# Mutations in a minibinder designed against Pseudoscardovia radai CinA

The target was damage-inducible protein CinA from Pseudoscardovia radai, in a sequence that may represent a single domain. The site combined helical surface, partly nonpolar, with neighbouring loops rich in glycine and proline. All structures and binding effects described here were computed, and none was measured.

Target sequence: MTDSTIADSAASQCAKTQENAGCAPAAHDAPGSDAEARALATMQKECDELAARILEACRTRGLFVCASESLTGGLLADAFVRIPGASAVFLGSAVTYAIEAKAHILGVSSGLLEREGAVHPDVAKQMAVGAVAAYSVPASRDGRVIGLSTTGVAGPGPDGDKPEGLVYIGFAVPGPEGLHSEAERLDLSGTRAEIRRDTVLHVLRSLASRLAA

Starting binder, a 94-residue minibinder: GKQERIAILKIQRAIVRGKIAATEKENKAAKELYKKVAAKYEAAEANGDSDEITNALEAEMAAILGIIVRLDLKLFKLRPKDDDISYEIEKLEA

Folding the sequences together gives this model.
């Protein structure tokens, strides 16, 4: 018989805590619900701190940030916009959710999309570069715009042969040798909502790290 | 027919490739200019030259960097056109 008698296995402890079990739940304040609320609040606090640091670093360096988003659907833009003063640095985000929009709006190669689908490191790179192309106005911002991108499988389930939680995040950073683009692979797990939120967190962590170097 | 479509696509590809080559030449020239101005900046810093001199060189480097990135974005728009045309030709010749 299973031990689902305690909101995911008292035995000991909530399943999300990993190694333990075993509590009587309070009727009005279920432990898993409180733990989930605290975890989300902690993640949001980290995202807010990272976004604020990114915005301040960019402001002092005369840099700007823009994005293009697929699976995150505007959550990456919101991570910046929710920080007061973001408009000095954050230019916007294009949500290119349909595969054809990646080609039409951002200029991602149609051939690449046809061959590899939307969840691919080169697609993430081209989405980030395409965002820079779309948001580099006025001309005084030329050479000072960083592009970000997200594309991946939020689930539930896979997208064709691409597993749930496979995500690429892209970066396009100007420098003396031109606009340098990179992609990072993520292998995420959790619900659709968790995968989308974790993608934003990883973009912010990686961008903050790149700006600190 | 098919042969006529291939011939039109090859003409279009040649035009795109010409634009790519011209843009690549401009980009290389802009990068060479950036290096020259960057060397002047480094020399001015080493010589203890005034803030007015070093600020002017920094502004010039920033302007050249803008040109370099703008040319890269132009190539970003052109190169997929070449790839897409080439892919279409390959499909028709298959």
């Amino acid at each position: 018989m299973t031990d689902s008698t305690i909101a995911d296995s008292a035995a000991s402890q909530c399943a999300k805590t990993q190694e333990n079990a075993g509590c009587a739940p309070a009727a009005h304040d279920a432990p898993g619900s409180d733990a989930e609320a605290r975890a989300l609040a902690t993640m949001q606090k980290e995202c807010d701190e990272l976004a604020a640091r990114i915005l301040e670093a960019c402001r002092t360096r005369g840099l700007f940030v823009c994005a293009s988003e697929s699976l995150t659907g505007g959550l990456l833009a919101d991570a910046f916009v929710r920080i007061p003063g973001a408009s000095a640095v954050f230019l916007g985000s294009a949500v290119t959710y349909a595969i054809e929009a990646k080609a039409h709006i951002l200029g991602v190669s149609s051939g690449l999309l046809e061959r590899e689908g939307a969840v691919h490191p080169d697609v993430a790179k081209q989405m980030a570069v395409g965002a820079v192309a779309a948001y580099s106005v006025p001309a005084s911002r030329d050479g000072r715009v960083i592009g970000l991108s997200t594309t991946g499988v939020a689930g539930p389930g896979p997208d064709g042969d691409k597993p749930e939680g496979l995500v690429y995040i892209g970066f396009a950073v100007p420098g003396p040798e031109g606009l340098h683009s990179e992609a990072e692979r993520l292998d995420l797990s959790g619900t659709r909502a968790e995968i989308r939120r974790d993608t934003v967190l990883h973009v912010l962590r990686s961008l903050a790290s790149r700006l600190a170097a | 027919g098919k042969q006529e479509r291939i011939a039109i696509l090859k003409i279009q590809r040649a035009i795109v490739r010409g634009k790519i080559a011209a843009t690549e030449k401009e980009n290389k020239a802009a990068k060479e200019l950036y290096k020259k101005v960057a060397a002047k900046y480094e020399a001015a810093e080493a010589n203890g030259d005034s803030d007015e001199i070093t600020n002017a060189l920094e502004a010039e480097m920033a302007a050249i960097l803008g040109i370099i990135v703008r040319l890269d974005l132009k190539l970003f728009k052109l190169r997929p056109k070449d790839d897409d045309i080439s892919y279409e030709i390959e499909k028709l010749e298959a």

Helix 2 of the binder supplied most of the starting interface, with L73 and F76 resting on the target helix bearing V129, V132 and A133. Helix 1 reached the target loop at P176 and E177. Each mutation was made in the binder and judged against the baseline, the best design up to that point.

## 1. N27K

For N27K, the predicted binding verdict was favorable. N27, in helix 1, had made no lasting contact with the target, whereas K27 donated a hydrogen bond to the backbone of target E177. Binder K31 gave up its own bond to that backbone and formed a salt bridge with the E177 side chain. The longer residue may have helped helix 1 settle against this acidic loop, although the contacts did not establish that its charge was responsible. N27K was carried forward.

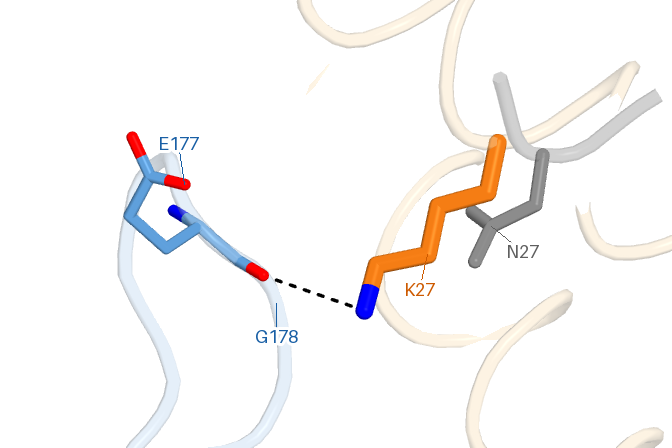
Close-up of N27K near target E177 and G178, with the old side chain in gray, the new one in orange and target residues in blue. Each close-up shows one of several predicted models, with close polar atoms joined by dashes; some don't hold up in repeat predictions, and the text doesn't count them.

## 2. P80N

The computed binding call for P80N was a gain. P80, in helix 2, had rested against target S109. N80 kept that contact and added hydrogen bonds to target Q126 and the G107 backbone. Farther along the helix, binder D83 and D84 gained hydrogen bonds to target S109, and D83 formed a salt bridge with target R115.

Proline lacks a backbone amide hydrogen and tends to distort helices, so its removal may have let this whole segment lie better against the target. P80N joined N27K in the baseline.

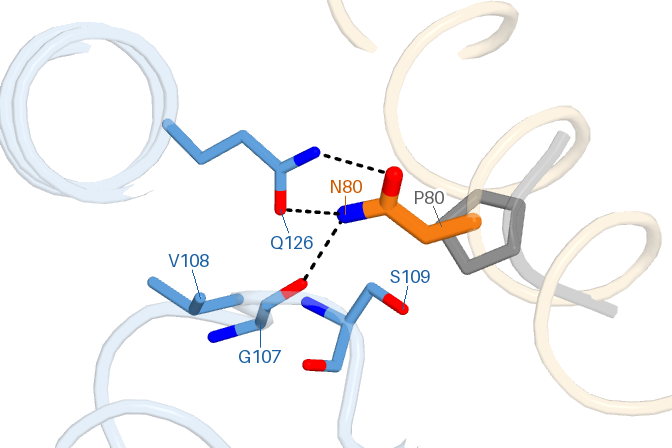
Close-up of P80N with target G107, V108, S109 and Q126.

## 3. V69T

The V69T mutant's predicted binding paralleled that of the baseline. V69, in helix 2, had lain against target G143, P174 and L179. Threonine, similar in shape but with a hydroxyl replacing a methyl, kept only G143, while binder L73 picked up L179. The neighbouring leucine may have compensated for the lost nonpolar contact. V69 was retained.

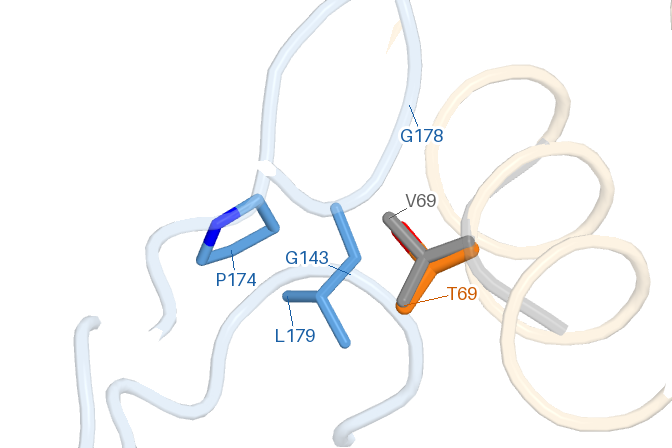
Close-up of V69T with target G143, P174, G178 and L179.

## 4. E26K

With E26K swapped in, the design was predicted to bind much like the baseline. Neither glutamate nor lysine at this helix 1 position engaged the target consistently. Although it adjoined K27, the position apparently lay too far from the target for a charge reversal to matter. E26 was kept.

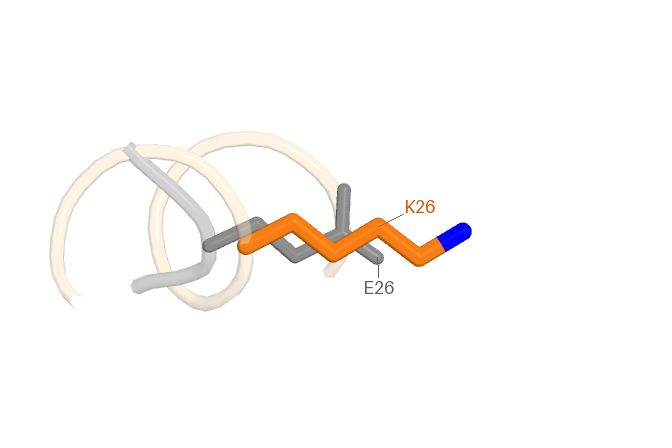
Close-up of E26K, with no target residue near enough to be drawn.

## 5. L65K

The binder bearing L65K was predicted to engage the target about as tightly as the baseline did. L65, in helix 2, had touched target G175. K65 reached both G175 and P176, and binder V69 gained contact with target G178. The hydrocarbon stem of lysine could plausibly stand in for leucine against this loop, but the wider contact brought no advantage and L65 stayed.

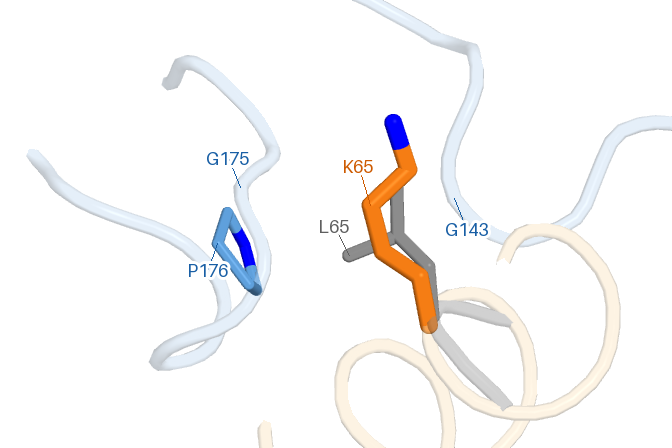
Close-up of L65K with target G143, G175 and P176.

## 6. I68M

For I68M, the modelled binding verdict was neutral. I68, in helix 2, had only grazed target P176, E177 and G178, while the longer methionine settled against E177 and G178. Binder V69 also gained target G178 but lost P174, and binder L65 lost target G175. Contact seemed to have been redistributed along the loop without net benefit, and the mutation was not adopted.

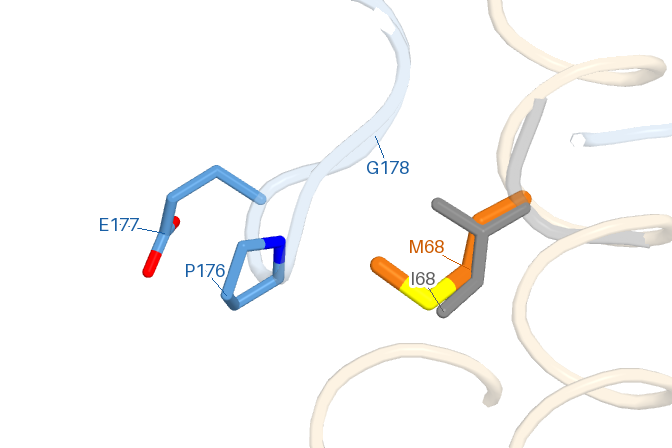
Close-up of I68M with target P176, E177 and G178.

## 7. N80T

The predicted binding call for N80T was no appreciable change. T80 still lay against target S109 but lacked the hydrogen bonds that N80 had made to target Q126 and the G107 backbone. Those bonds therefore appeared dispensable, which suggested that the earlier gain at this position owed more to removing proline than to the asparagine amide. N80 remained in the baseline.

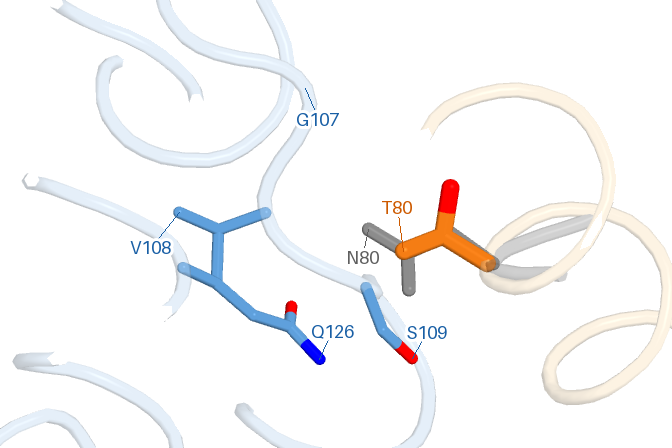
Close-up of N80T with target G107, V108, S109 and Q126.

## 8. Y34H

In predicted binding, the Y34H mutant was on a par with the baseline. Both tyrosine and histidine at this helix 1 position rested against target P176. Aromatic faces commonly pair well with proline rings, and the smaller imidazole apparently provided enough surface. Y34 was retained.

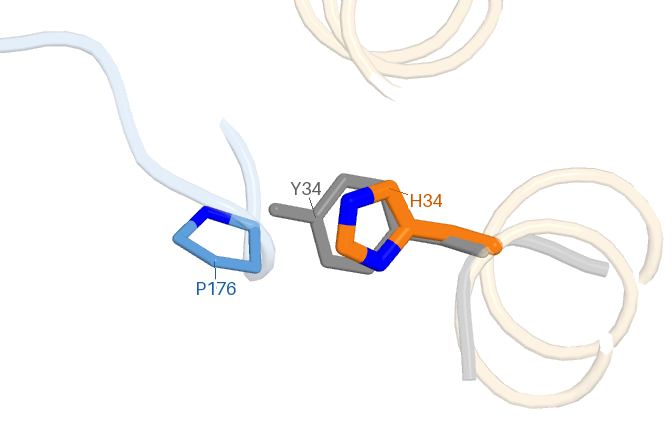
Close-up of Y34H with target P176.

## 9. K27Q

Introducing K27Q left the design with about the same computed binding as the baseline. Q27 formed no persistent target contact, so the bond from K27 to the backbone of target E177 disappeared, and binder K31 resumed that role.

A positive charge at position 27 was thus apparently unnecessary in this background. Since glutamine matched lysine while resembling the original asparagine in its contacts, the contacts did not fully explain the gain from N27K. K27 was kept.

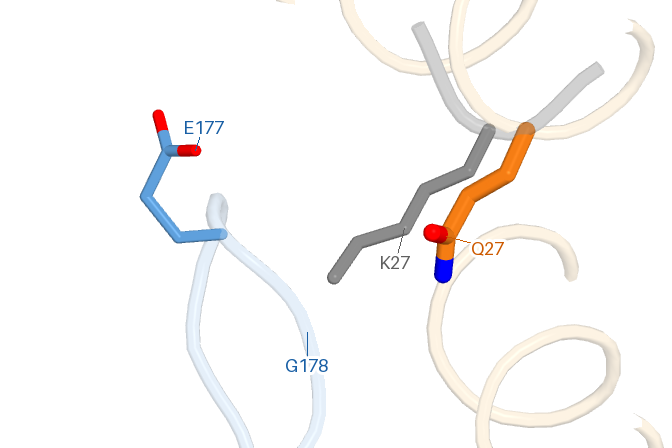
Close-up of K27Q with target E177 and G178.

## 10. K91N

The binder carrying K91N was expected to hold the target about as tightly as the baseline did. K91, near the end of helix 2, had formed a salt bridge with target E114, and the shorter, neutral asparagine made no stable contact. Ion pairs at the edge of an interface compete with water and often contribute little, which may have been the case here. K91 stayed.

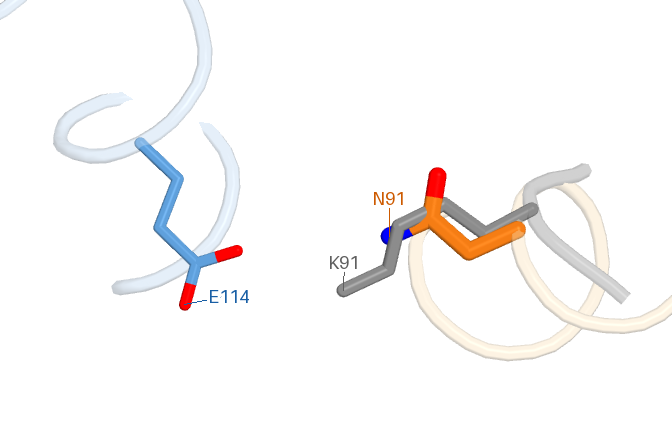
Close-up of K91N with target E114.

## 11. A21E

The computed verdict on binding for A21E was neutral. Neither alanine nor glutamate at this helix 1 position maintained contact with the target, so the added negative charge presumably had no partner there to attract or repel. The mutation was not carried forward.

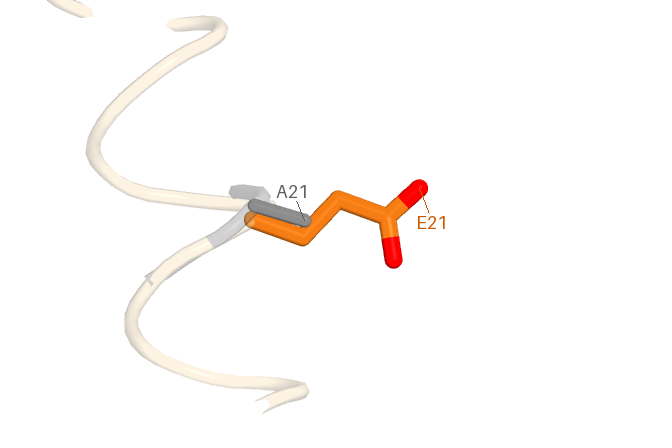
Close-up of A21E, with no target residue within drawing range.

## 12. D84E

For D84E, the modelled binding call was essentially no change. D84, in helix 2, had nestled against target S109 and S110, hydrogen bonding to S109 and to the backbone of S110 and G111. E84 preserved only the contact and backbone bond with S110. A short aspartate is well shaped to accept bonds at the start of a helix, as here, yet a partial set of them seemed sufficient. D84 was retained.

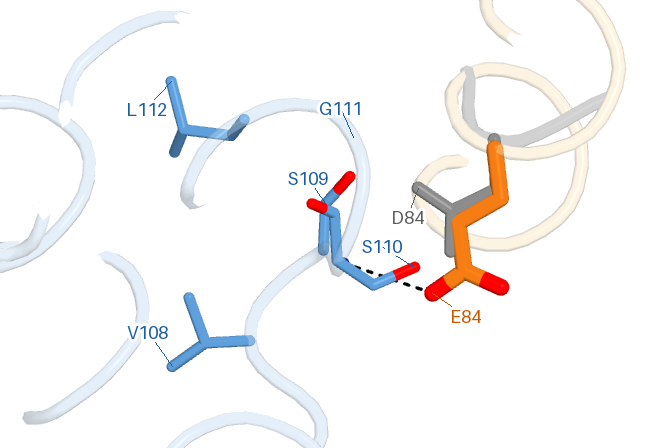
Close-up of D84E with target V108, S109, S110, G111 and L112.

## 13. L65M

The L65M mutant roughly matched the baseline in predicted binding. Methionine kept the contact of leucine with target G175 and extended to P176, while binder V69 gained target G178. This repeated the pattern seen with lysine, suggesting that the loop accommodated various long side chains without rewarding extra reach. L65 was again kept.

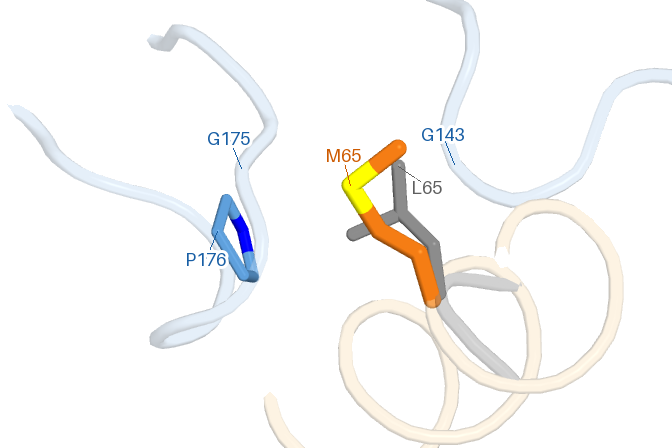
Close-up of L65M with target G143, G175 and P176.

## 14. L73M

With L73M in place, the design was modelled to bind much as the baseline did. L73, in helix 2, had covered target V132 and A133, and methionine covered both while also reaching S136. Either hydrophobic side chain appeared to suit this nonpolar patch, and touching the polar serine added no evident benefit. L73 remained.

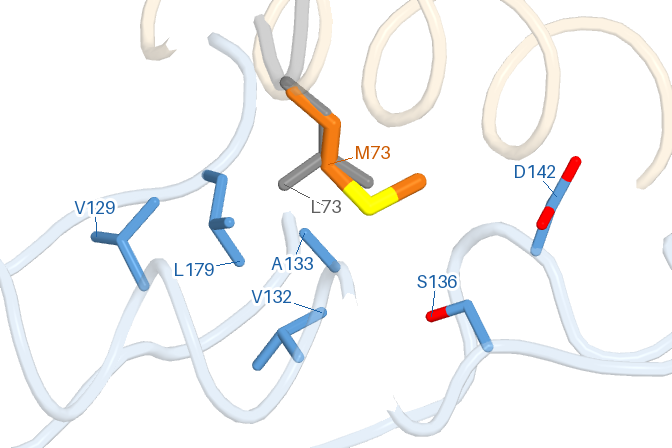
Close-up of L73M with target V129, V132, A133, S136, D142 and L179.

## 15. I68V

The binder bearing I68V was predicted to engage the target about as tightly as the baseline did. Valine, like isoleucine, merely brushed target P176, E177 and G178, and binder V69 gained contact with G178. Together with the methionine result, this suggested that position 68 was peripheral and tolerated nonpolar residues of different sizes. I68 was kept.

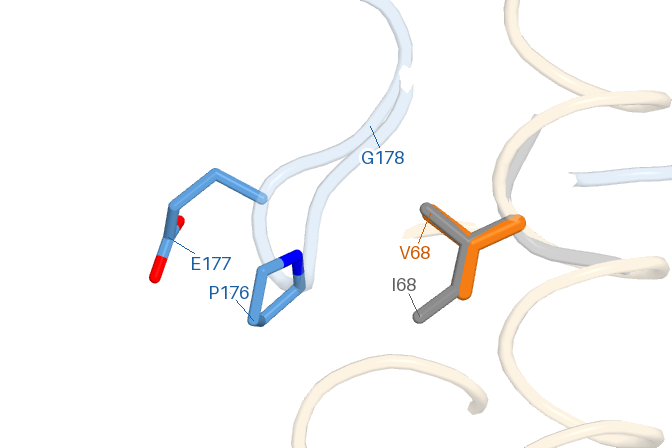
Close-up of I68V with target P176, E177 and G178.

## 16. R70K

For R70K, the predicted binding verdict was neutral. R70, in helix 2, had formed a salt bridge with target D142 and a hydrogen bond to the backbone of target S136. Lysine lay against D142 and preserved the salt bridge, but lost the backbone bond. That bond appeared expendable, while the need for a positive charge went untested because both residues carried one. R70 was retained.

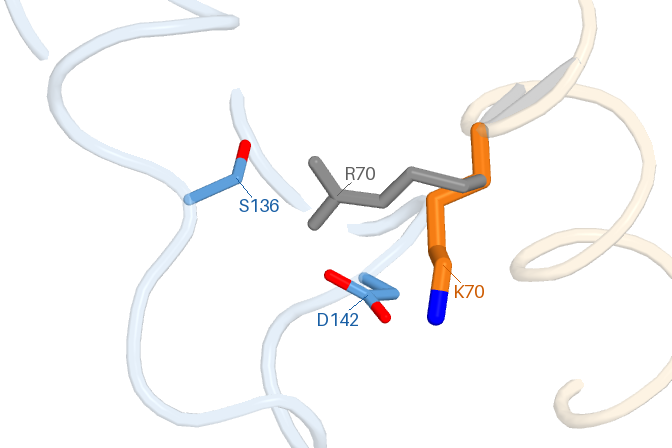
Close-up of R70K with target S136 and D142.

## 17. D84N

The computed binding call for D84N was little or no change. Asparagine preserved the hydrogen bonds of aspartate to target S109 and to the backbone of S110 and G111, and added another to S110. Its amide oxygen can accept such bonds without a formal charge, so a negative charge seemed unnecessary here. D84 stayed in the baseline.

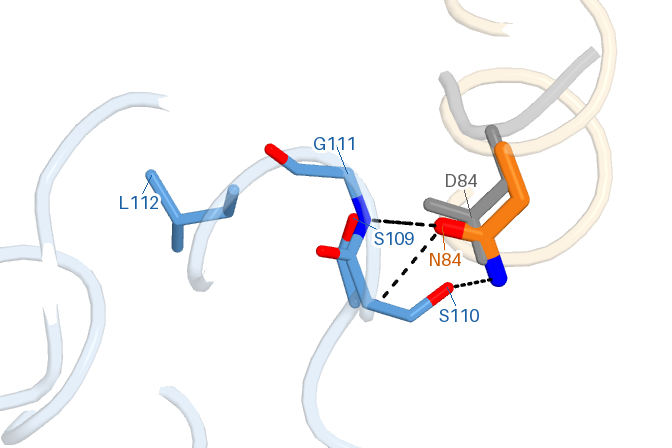
Close-up of D84N with target S109, S110, G111 and L112.

## Final design

The best design overall was mutant 2, which carried N27K and P80N. It was predicted to bind far better than the starting design, and its interface was modelled with confidence.

Final sequence: GKQERIAILKIQRAIVRGKIAATEKEKKAAKELYKKVAAKYEAAEANGDSDEITNALEAEMAAILGIIVRLDLKLFKLRNKDDDISYEIEKLEA

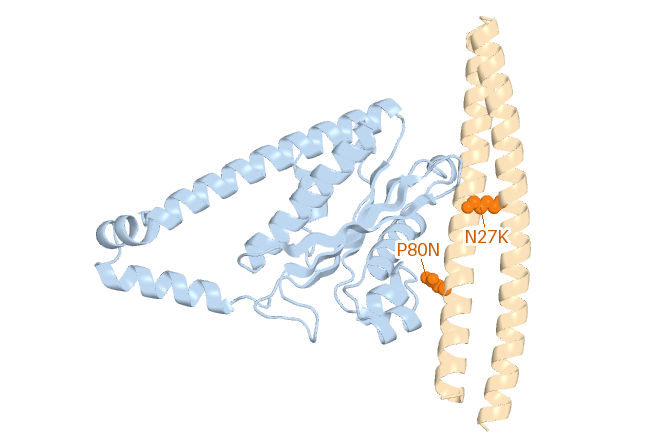
The whole final complex, with the target in pale blue, the binder in pale orange and the side chains that differ from the start as orange spheres.

## What the predictions favored at this site

The predictions favored a long helix with a nonpolar centre and polar flanks. Binder F76 covered target G107, Q126, V129 and G130, while leucine or methionine at position 73 covered target V132 and A133. Valine, or the more polar threonine, served at position 69. Alongside, arginine or lysine at 70 paired with target D142, and binder D72 bonded to the backbone of target L179.

At the target loop around P176 and E177, the favored arrangement included a ring at binder position 34 and lysine or glutamine at 27, with K31 engaging E177. Near target S109, the models accepted asparagine or threonine at binder position 80 and a hydrogen-bond acceptor at 84. Binder D83 paired with target R115, and Y87 lay against target G111, E114 and R115. K31, D72, F76, D83 and Y87 were never mutated, so their importance was inferred from contacts alone.

The main feature to avoid, according to the predictions, was proline at position 80, and asparagine at 27 was also less favorable than lysine. Extending side chains at 65, 68 or 73, or adding or reversing charge away from the interface at 21 and 26, offered no predicted gain.